Designing an antibody Fv against holo-[acyl-carrier-protein] synthase

The target is holo-[acyl-carrier-protein] synthase from a Nitrospinota bacterium: MIDFSATLAGGPAIRAGVDICSQYRIRHAAERHGERFIHQVFTEREIAYCSTQADPYPSYTARFAAKEAVMKLLGKGVWVIPFTNVEVGRGAEGRPFIILTGKAEELARELGIKSMDVTISHEKDGYAVAFVTALADPKKPSSGR

The starting binder is an antibody Fv of 224 residues: VH: QVQLVQSGAELKKPGSSVKVSCKASGYDFTRYLMNWVKQAPGQGLEWIGRIDPLIGSTHYNQDFKDKATLTVDKSTNTAYMELSSLRSEDTAVYYCARRKKSALQDWGQGTLVTVSS VL: DIQMTQSPSTLSASVGDRVTITCKASENIYKYLSWYQQKPGKAPKLLIYGASNLQTGVPSRFSGSGSGTDFTLTISSLQPDDFATYYCGQLKGNPTTFGQGTKVEVK

Backbone model:
């Protein structure tokens, strides 16, 4: 029996975030707010890729879910972090990866995050799921904690 | 203020090559895609390709994939386009243009490349 | 490739006229459509992005409309500075493609 309720001494902290997003909501937000919504949420690189798809909205929805999953992983609290500070890139063989900038990057450094990985799945009925994991340095004992 | 400043006019012989520069200022060079556009004398606009300055990846118009090579130098915020095996039909003004908000928002002043014997 | 067809190719107009230029895409480009103005010897200048959004510094007499395949640029009251060539361009697909241009000239 392996009991995973206890952290191994000196091991890295594991963080995770998950989000599910309806393509319908993303499409309707874009219809209601036009290109302003798209440019407020997605980076130019993301838009350039998504626009090449016959229907861009599955790809936008996947990236929105990934951005939300990262936000949950960071546990932003009272921080206001722009969605464009979390970018979903495409690596070798089209594998997704996360780029953090601005306030998202700053918070990740405060949390001691050393690596982050993402996986995305979407269904033809219009949902996307993104799952993000990260390894962080063990928290330093604070004075009095 | 965003500025794209291109290198000066070039007069070239058939079969030679030319490298046009586009120096960017006033924005984060690696955040936006850089595009190149051809305009032959009296003609419309023809897209050559684009480059992602962060990672160096490129997309080319199929008509230019054996003609144009796009590169960047992140240390100088400069994009380059090299045209090889020049022919008379390569005579044109060439523009660099920054993609922002799904448009070619900022344009260089253009570089006239003339190919003649 | 996504074909962009502008009409008309040439348009004669007087100061004060309402000018309409159309652009048709060969397939659905959603709102990935922009309009550019070009004067002789100058680089193109962005007027409209996202089909209908006015670029900063562009006079409000310019407006854009449409989505999908059919798009329109309108100049509500033509001014002397507006005699130029106008292009539409789509940045949805690869390659990026432009309409063939519309020259607006003095009647």
């Amino acid at each position: 029996m392996i009991d995973f309720s206890a952290t191994l001494a000196g091991g890295p902290a594991i963080r995770a975030g998950v989000d599910i997003c309806s393509q319908y909501r993303i499409r309707h937000a874009a219809e209601r707010h036009g290109e302003r919504f798209i440019h407020q949420v997605f980076t130019e690189r993301e838009i350039a890729y998504c626009s090449t798809q016959a229907d861009p909205y599955p790809s936008y929805t996947a990236r929105f879910a990934a951005k939300e999953a990262v936000m949950k992983l960071l546990g932003k609290g009272v921080w206001v972090i722009p969605f464009t500070n979390v970018e979903v890139g495409r690596g070798a063989e089209g594998r997704p990866f996360i780029i953090l900038t601005g306030k998202a990057e700053e918070l990740a450094r405060e949390l001691g995050i050393k690596s982050m990985d993402v996986t995305i799945s979407h269904e033809k009925d219009g949902y996307a799921v993104a799952f993000v994991t990260a390894l962080a340095d063990p928290k330093k004992p604070s004075s009095g904690r | 203020q965003v500025q794209l400043v291109q290198s000066g006019a070039e007069l070239k012989k058939p079969g030679s090559s030319v490298k046009v520069s586009c120096k960017a200022s006033g924005y984060d060079f690696t955040r936006y895609l850089m595009n190149w556009v051809k305009q032959a004398p009296g003609q419309g606009l023809e897209w050559i390709g684009r480059i992602d300055p962060l990672i160096g990846s490129t997309h080319y118009n199929q008509d230019f994939k054996d003609k144009a090579t796009l590169t960047v130098d992140k240390s100088t915020n400069t994009a380059y386009m090299e045209l090889s095996s020049l022919r008379s039909e390569d005579t044109a003004v060439y523009y660099c243009a920054r993609r922002k908000k799904s448009a070619l928002q900022d344009w260089g002043q253009g570089t006239l490349v003339t190919v003649s014997s | 490739d996504i074909q962009m067809t502008q009409s008309p190719s040439t348009l004669s107009a007087s100061v004060g006229d309402r000018v309409t230029i159309t652009c048709k895409a060969s397939e659905n480009i959603y709102k990935y459509l922009s309009w550019y103005q070009q004067k002789p010897g100058k680089a193109p200048k962005l007027l409209i992005y996202g089909a209908s959004n006015l670029q900063t510094g562009v006079p409000s007499r310019f407006s854009g409309s449409g989505s999908g395949t059919d798009f329109t640029l309108t100049i509500s009251s033509l001014q002397p500075d507006d005699f130029a060539t106008y292009y539409c361009g789509q940045l949805k697909g690869n390659p990026t493609t432009f309409g063939q241009g519309t020259k607006v000239e003095v009647k």

Binder residues carry H: for the heavy chain or L: for the light chain, and target residues have no prefix. Numbering runs sequentially along each chain and follows no antibody scheme. All structures and outcomes here are computed predictions, not measurements.

The site is mostly helical, taking in Glu35, His39 and much of the stretch from Glu44 to Tyr60, with a short loop at Gln53 to Asp55. In the starting design, H:Thr30, H:Asp52 and H:Leu54 gather around Arg45, while the heavy chain also reaches His39, Glu44 and Ala48. The light chain covers Glu35 and several residues from Ser51 to Tyr60.

Is there a binding penalty for H:Leu54 to Arg together with H:Arg99 to Gly? Yes, a large one is predicted. H:Leu54 in CDR-H2 originally rests against Arg45, and H:Arg99 in CDR-H3 against Ala48. The edited binder has no reliable placement on the target, so its contacts are unknown. A positive charge beside Arg45 could be repelled, and glycine could loosen CDR-H3, but the two effects cannot be separated. The starting design stays.

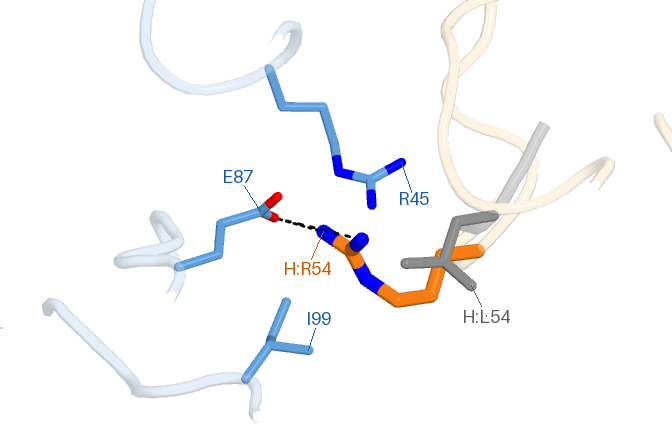
H:Leu54 to Arg, with the old side chain in gray, the new one in orange, and target residues Arg45, Glu87 and Ile99 in blue. The close-ups each come from a single predicted structure, whose polar contacts are dashed; the discussion ignores those that don't recur across predictions.

What would you expect from H:Arg99 to Glu with H:Gln105 to Ala? Expect much weaker binding. The first edit reverses the charge of a residue lying against Ala48, while H:Gln105 has no consistent contact to lose. The new complex is too uncertain to read. Glutamate may be unwelcome near Glu44, though an indirect effect of the alanine on CDR-H3 is also possible. Neither edit is kept.

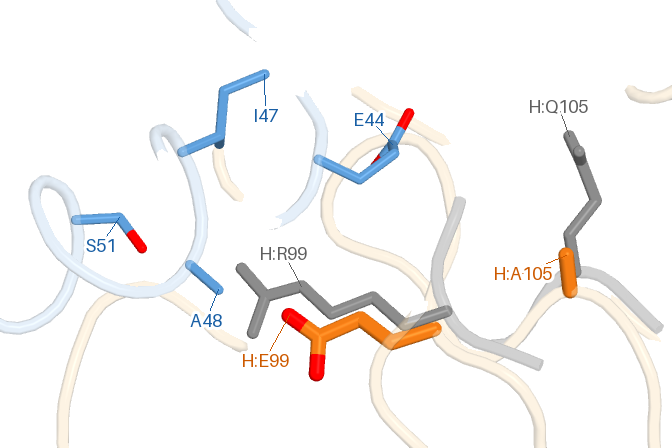
H:Arg99 to Glu and H:Gln105 to Ala, with target residues Glu44, Ile47, Ala48 and Ser51.

What is the verdict on H:Leu33 to Met with L:Tyr30 to Phe? Detrimental, by prediction. In CDR-H1, methionine settles against Arg45 and Ala48, which leucine only grazes. In CDR-L1, phenylalanine keeps the tyrosine's contact with Pro56 but loses Tyr57. The missing hydroxyl may cost more than the extra packing returns, although methionine could carry a cost of its own. Both edits are dropped.

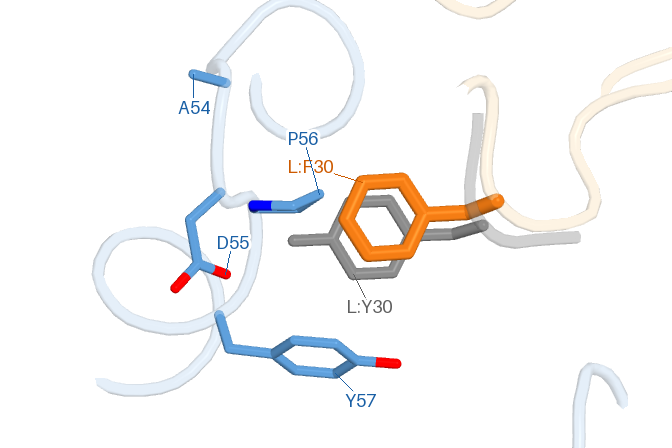
L:Tyr30 to Phe, with target residues Ala54, Asp55, Pro56 and Tyr57.

You need a binder at least as good as the best design so far. Does H:Ser102 to Tyr clear that bar? No, it is predicted to fall far short. This small CDR-H3 residue sits just within reach of His39, Glu44 and Ile47, and with tyrosine no dependable binding arrangement emerges. The likely reason is too little room for an aromatic ring. Serine stays.

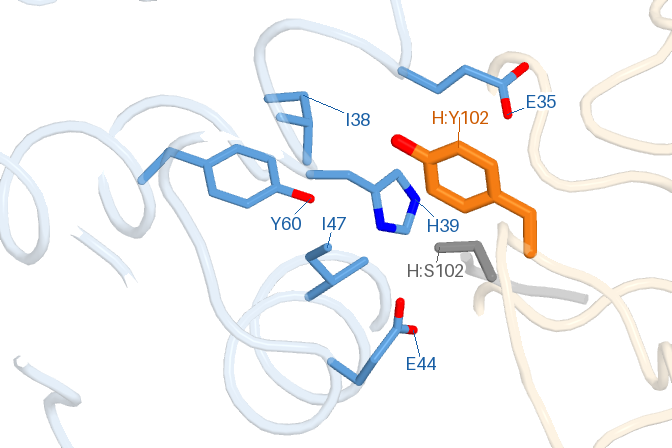
H:Ser102 to Tyr, with target residues including His39, Glu44 and Ile47.

Would L:Tyr32 to Val with L:Asn94 to Leu help or hurt the interaction? The pair is predicted to help. In CDR-L1, valine gives up the tyrosine's packing against Ser51 and its hydrogen bond to Tyr60, and merely brushes Glu35. In CDR-L3, leucine lies against Thr52, which asparagine hardly reaches. Leucine suits the methyl group of a threonine, so that contact may explain the gain, but neither edit is tested alone. Both enter the best design so far.

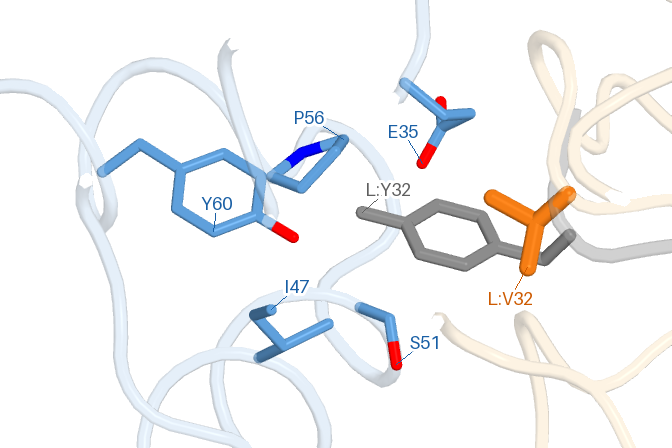
L:Tyr32 to Val, with target residues including Glu35, Ser51 and Tyr60.

Is L:Val32 to Phe neutral as far as binding goes? No, it is modelled as beneficial. Where valine only skims Glu35, the ring reaches Ile47 and Ser51. Covering the hydrophobic side chain of Ile47 plausibly outweighs the contact that neighbouring L:Lys31 loses with Glu35. Phenylalanine is carried forward alongside L:Leu94.

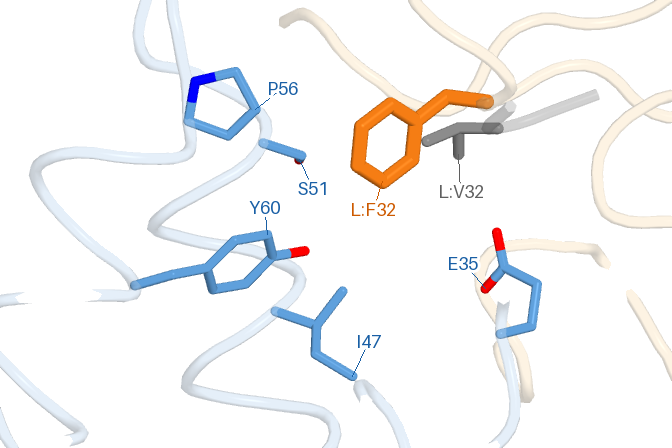
L:Val32 to Phe, with target residues including Glu35, Ile47 and Ser51.

Does H:Leu54 to Arg with H:Ser102 to Thr carry any binding penalty? Yes, the predicted penalty is heavy. Leucine's packing against Arg45 gives way to two positive charges close together, while threonine makes the same faint contacts as serine. Elsewhere, H:Asp52 stops packing against Arg45 and L:Lys92 loses a hydrogen bond to the Ala54 backbone, though the L:Leu91 backbone gains one to Ser51. Repulsion is the likeliest cause and fits both designs containing H:Arg54, but each includes a second edit. Neither edit is kept.

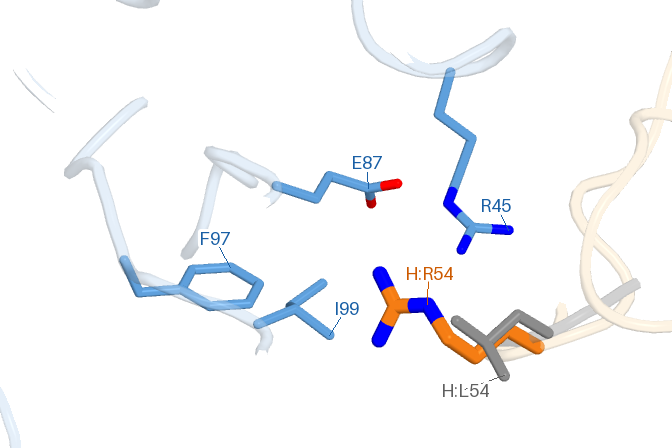
H:Leu54 to Arg, with target residues Arg45, Glu87, Phe97 and Ile99.

What should happen with H:Leu33 to Ile and H:Leu54 to Asn? Expect weaker binding, most likely. Isoleucine stays at the fringe of Ala48, as leucine does, but asparagine keeps only a trace of the contact with Arg45. Arginine has a hydrocarbon stem beneath its charged tip, and leucine probably suits it better than a polar amide does. Both leucines remain.

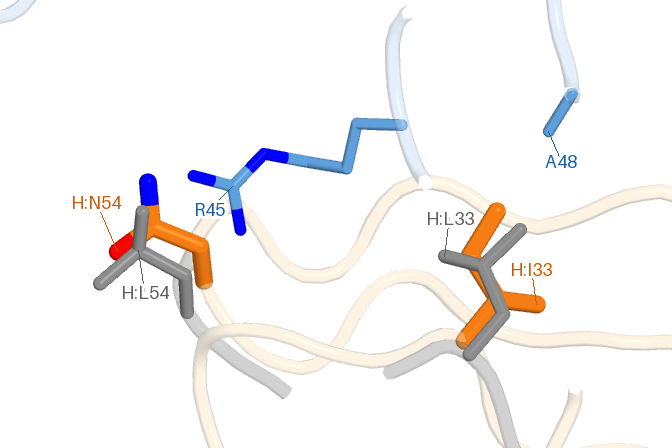
H:Leu54 to Asn and H:Leu33 to Ile, with target residues Arg45 and Ala48.

What is the verdict on L:Tyr30 to His? The computed effect is detrimental. Histidine still meets Pro56 but lets go of Tyr57, just as phenylalanine does. Because this edit comes alone, it suggests that tyrosine's full length is useful for spanning both residues. Tyrosine stays.

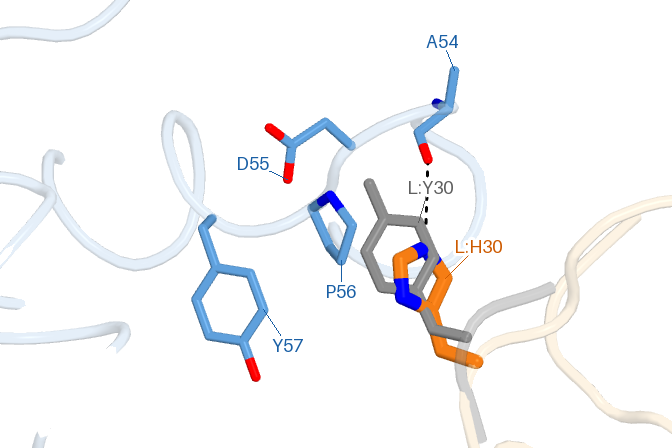
L:Tyr30 to His, with target residues Ala54, Asp55, Pro56 and Tyr57.

Does L:Tyr30 to His combined with L:Leu91 to Phe at least match the best design so far? No, it is predicted to miss by a wide margin. Beforehand, L:Tyr30 spans Pro56 and Tyr57, and L:Leu91 in CDR-L3 lightly touches Ser51. Afterwards the binder cannot be placed with confidence. Histidine alone does less harm, so the phenylalanine appears to add to the damage, perhaps by crowding the nearby loops. Both edits are set aside.

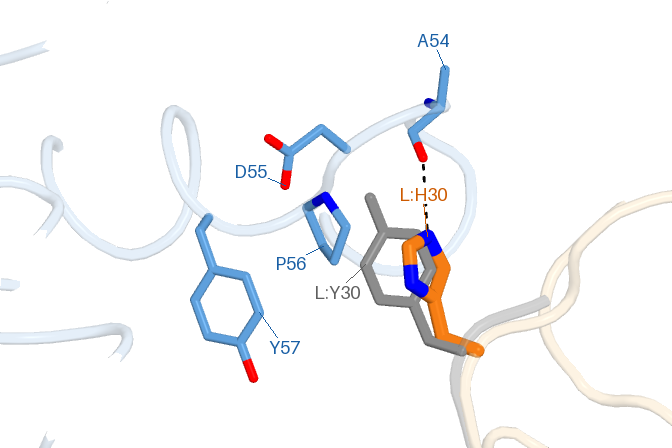
L:Tyr30 to His, shown with the target stretch from Ala54 to Tyr57.

Would H:Gln105 to Leu with L:Tyr30 to Asn help or hurt? They hurt badly in the prediction. Neither side chain at H:105 engages the target consistently, while asparagine at L:30 loses both Pro56 and Tyr57. H:Lys101 also comes away from His39, and L:Lys92 loses its hydrogen bond to Ala54. Removing the ring may loosen the wider interface, though the heavy-chain edit could contribute. Neither is adopted.

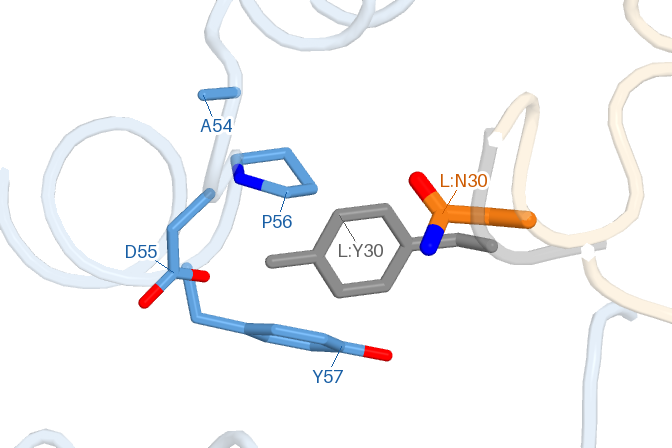
L:Tyr30 to Asn, with target residues Ala54, Asp55, Pro56 and Tyr57.

Is L:Tyr30 to Arg with L:Phe32 to Tyr a neutral change? No, it is predicted to be strongly detrimental. Tyrosine at L:32 preserves the packing against Ile47 and Ser51, but arginine at L:30 loses Tyr57 and only glances off Ser51 and Pro56. L:Lys92 loses hydrogen bonds to the backbone of Ser51 and Thr52, and H:Lys101 loses His39. The contacts point toward the arginine, without excluding a cost from the added hydroxyl at L:32. The best design so far is unchanged.

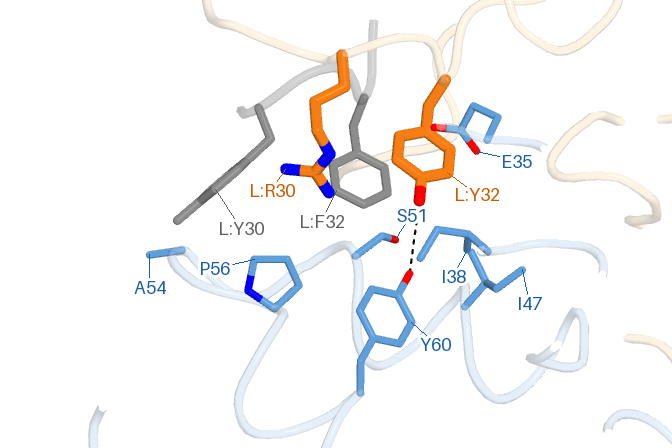
L:Phe32 to Tyr and L:Tyr30 to Arg, with target residues including Ile47, Ser51 and Pro56.

Is there any binding penalty from H:Ser57 to Glu with H:Lys101 to Tyr? None, and the prediction is a bonus. H:57 in CDR-H2 makes no lasting contact before or after, and tyrosine at H:101 keeps the lysine's packing against His39 and backbone hydrogen bond to Glu44. The differences lie elsewhere: H:Arg99 gains packing and a salt bridge with Glu44, L:Lys31 regains Glu35, and L:Lys92 loses its backbone hydrogen bond with Thr52. CDR-H3 may sit more favorably, but the edited residues' own contacts do not explain the gain. Both edits are carried forward.

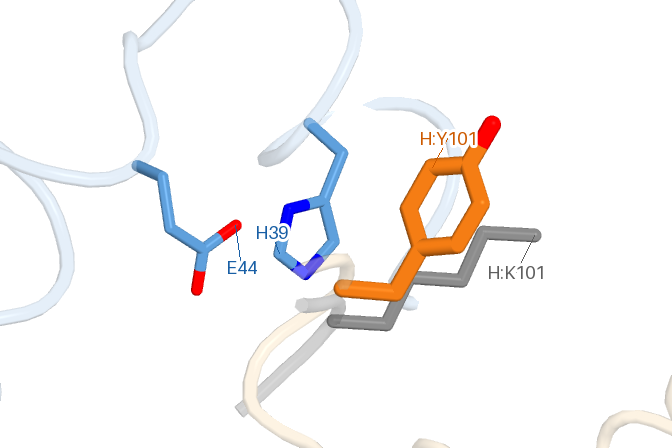
H:Lys101 to Tyr, with target residues His39 and Glu44.

What would you expect from H:Asp52 to Gln? Expect far weaker binding. Glutamine still lies against Arg45, but being neutral it cannot keep the aspartate's salt bridge. The binder shifts on the target, and Glu44 loses both its contacts with H:Arg99 and a hydrogen bond from the H:Ser102 backbone. The charge pair at Arg45 therefore seems to position the heavy chain for its other contacts. Aspartate stays.

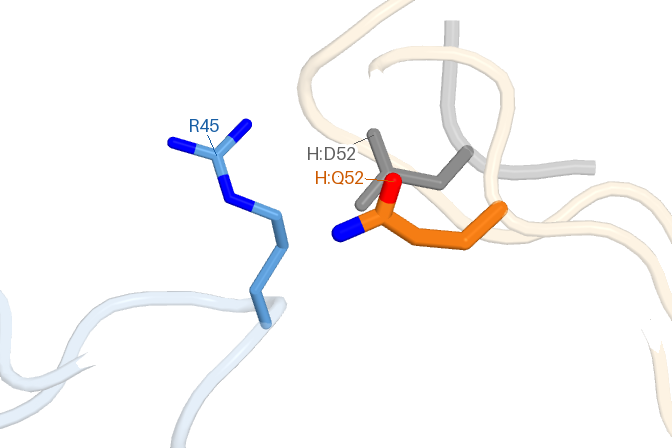
H:Asp52 to Gln, with target residue Arg45.

The best design overall carries H:Ser57 to Glu, H:Lys101 to Tyr, L:Tyr32 to Phe and L:Asn94 to Leu, and is predicted to bind far better than the start: VH: QVQLVQSGAELKKPGSSVKVSCKASGYDFTRYLMNWVKQAPGQGLEWIGRIDPLIGETHYNQDFKDKATLTVDKSTNTAYMELSSLRSEDTAVYYCARRKYSALQDWGQGTLVTVSS VL: DIQMTQSPSTLSASVGDRVTITCKASENIYKFLSWYQQKPGKAPKLLIYGASNLQTGVPSRFSGSGSGTDFTLTISSLQPDDFATYYCGQLKGLPTTFGQGTKVEVK

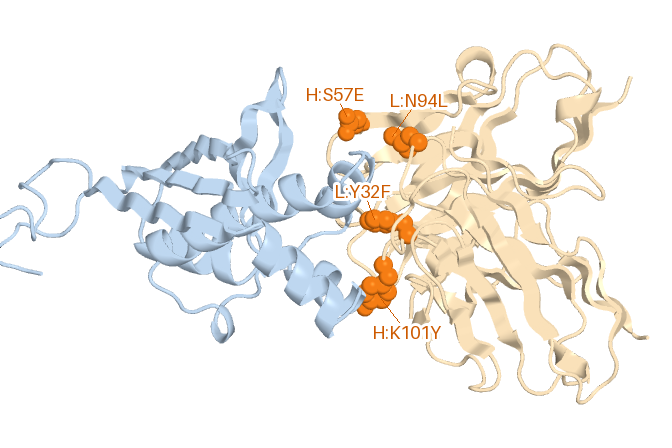
The whole final complex, with the target in pale blue, the binder in pale orange, and side chains that differ from the start as orange spheres.

On the heavy chain, the predictions favor opposite charges facing the target's adjacent Glu44 and Arg45, supplied by H:Arg99 and H:Asp52, with nonpolar H:Leu54 alongside Arg45. They also favor a small residue at H:102, whose backbone joins that of H:101 in hydrogen bonding to Glu44. H:Tyr101 and H:Glu57 are supported only as a pair.

On the light chain, they favor tyrosine at L:30, which in the final complex spans Asp55 to Tyr57 and hydrogen bonds to Asp55, and phenylalanine over valine at L:32, against Ile47 and Ser51. Leucine at L:94 probably helps by covering Thr52. L:Lys92, never edited, supplies hydrogen bonds to Ser51, Gln53 and Ala54. The predictions argue against neutralizing H:Asp52, putting a bulky ring at H:102 or replacing L:Tyr30. On the weaker evidence of paired edits, they also discourage removing H:Arg99, enlarging L:Leu91, or placing a positive or polar side chain at H:54.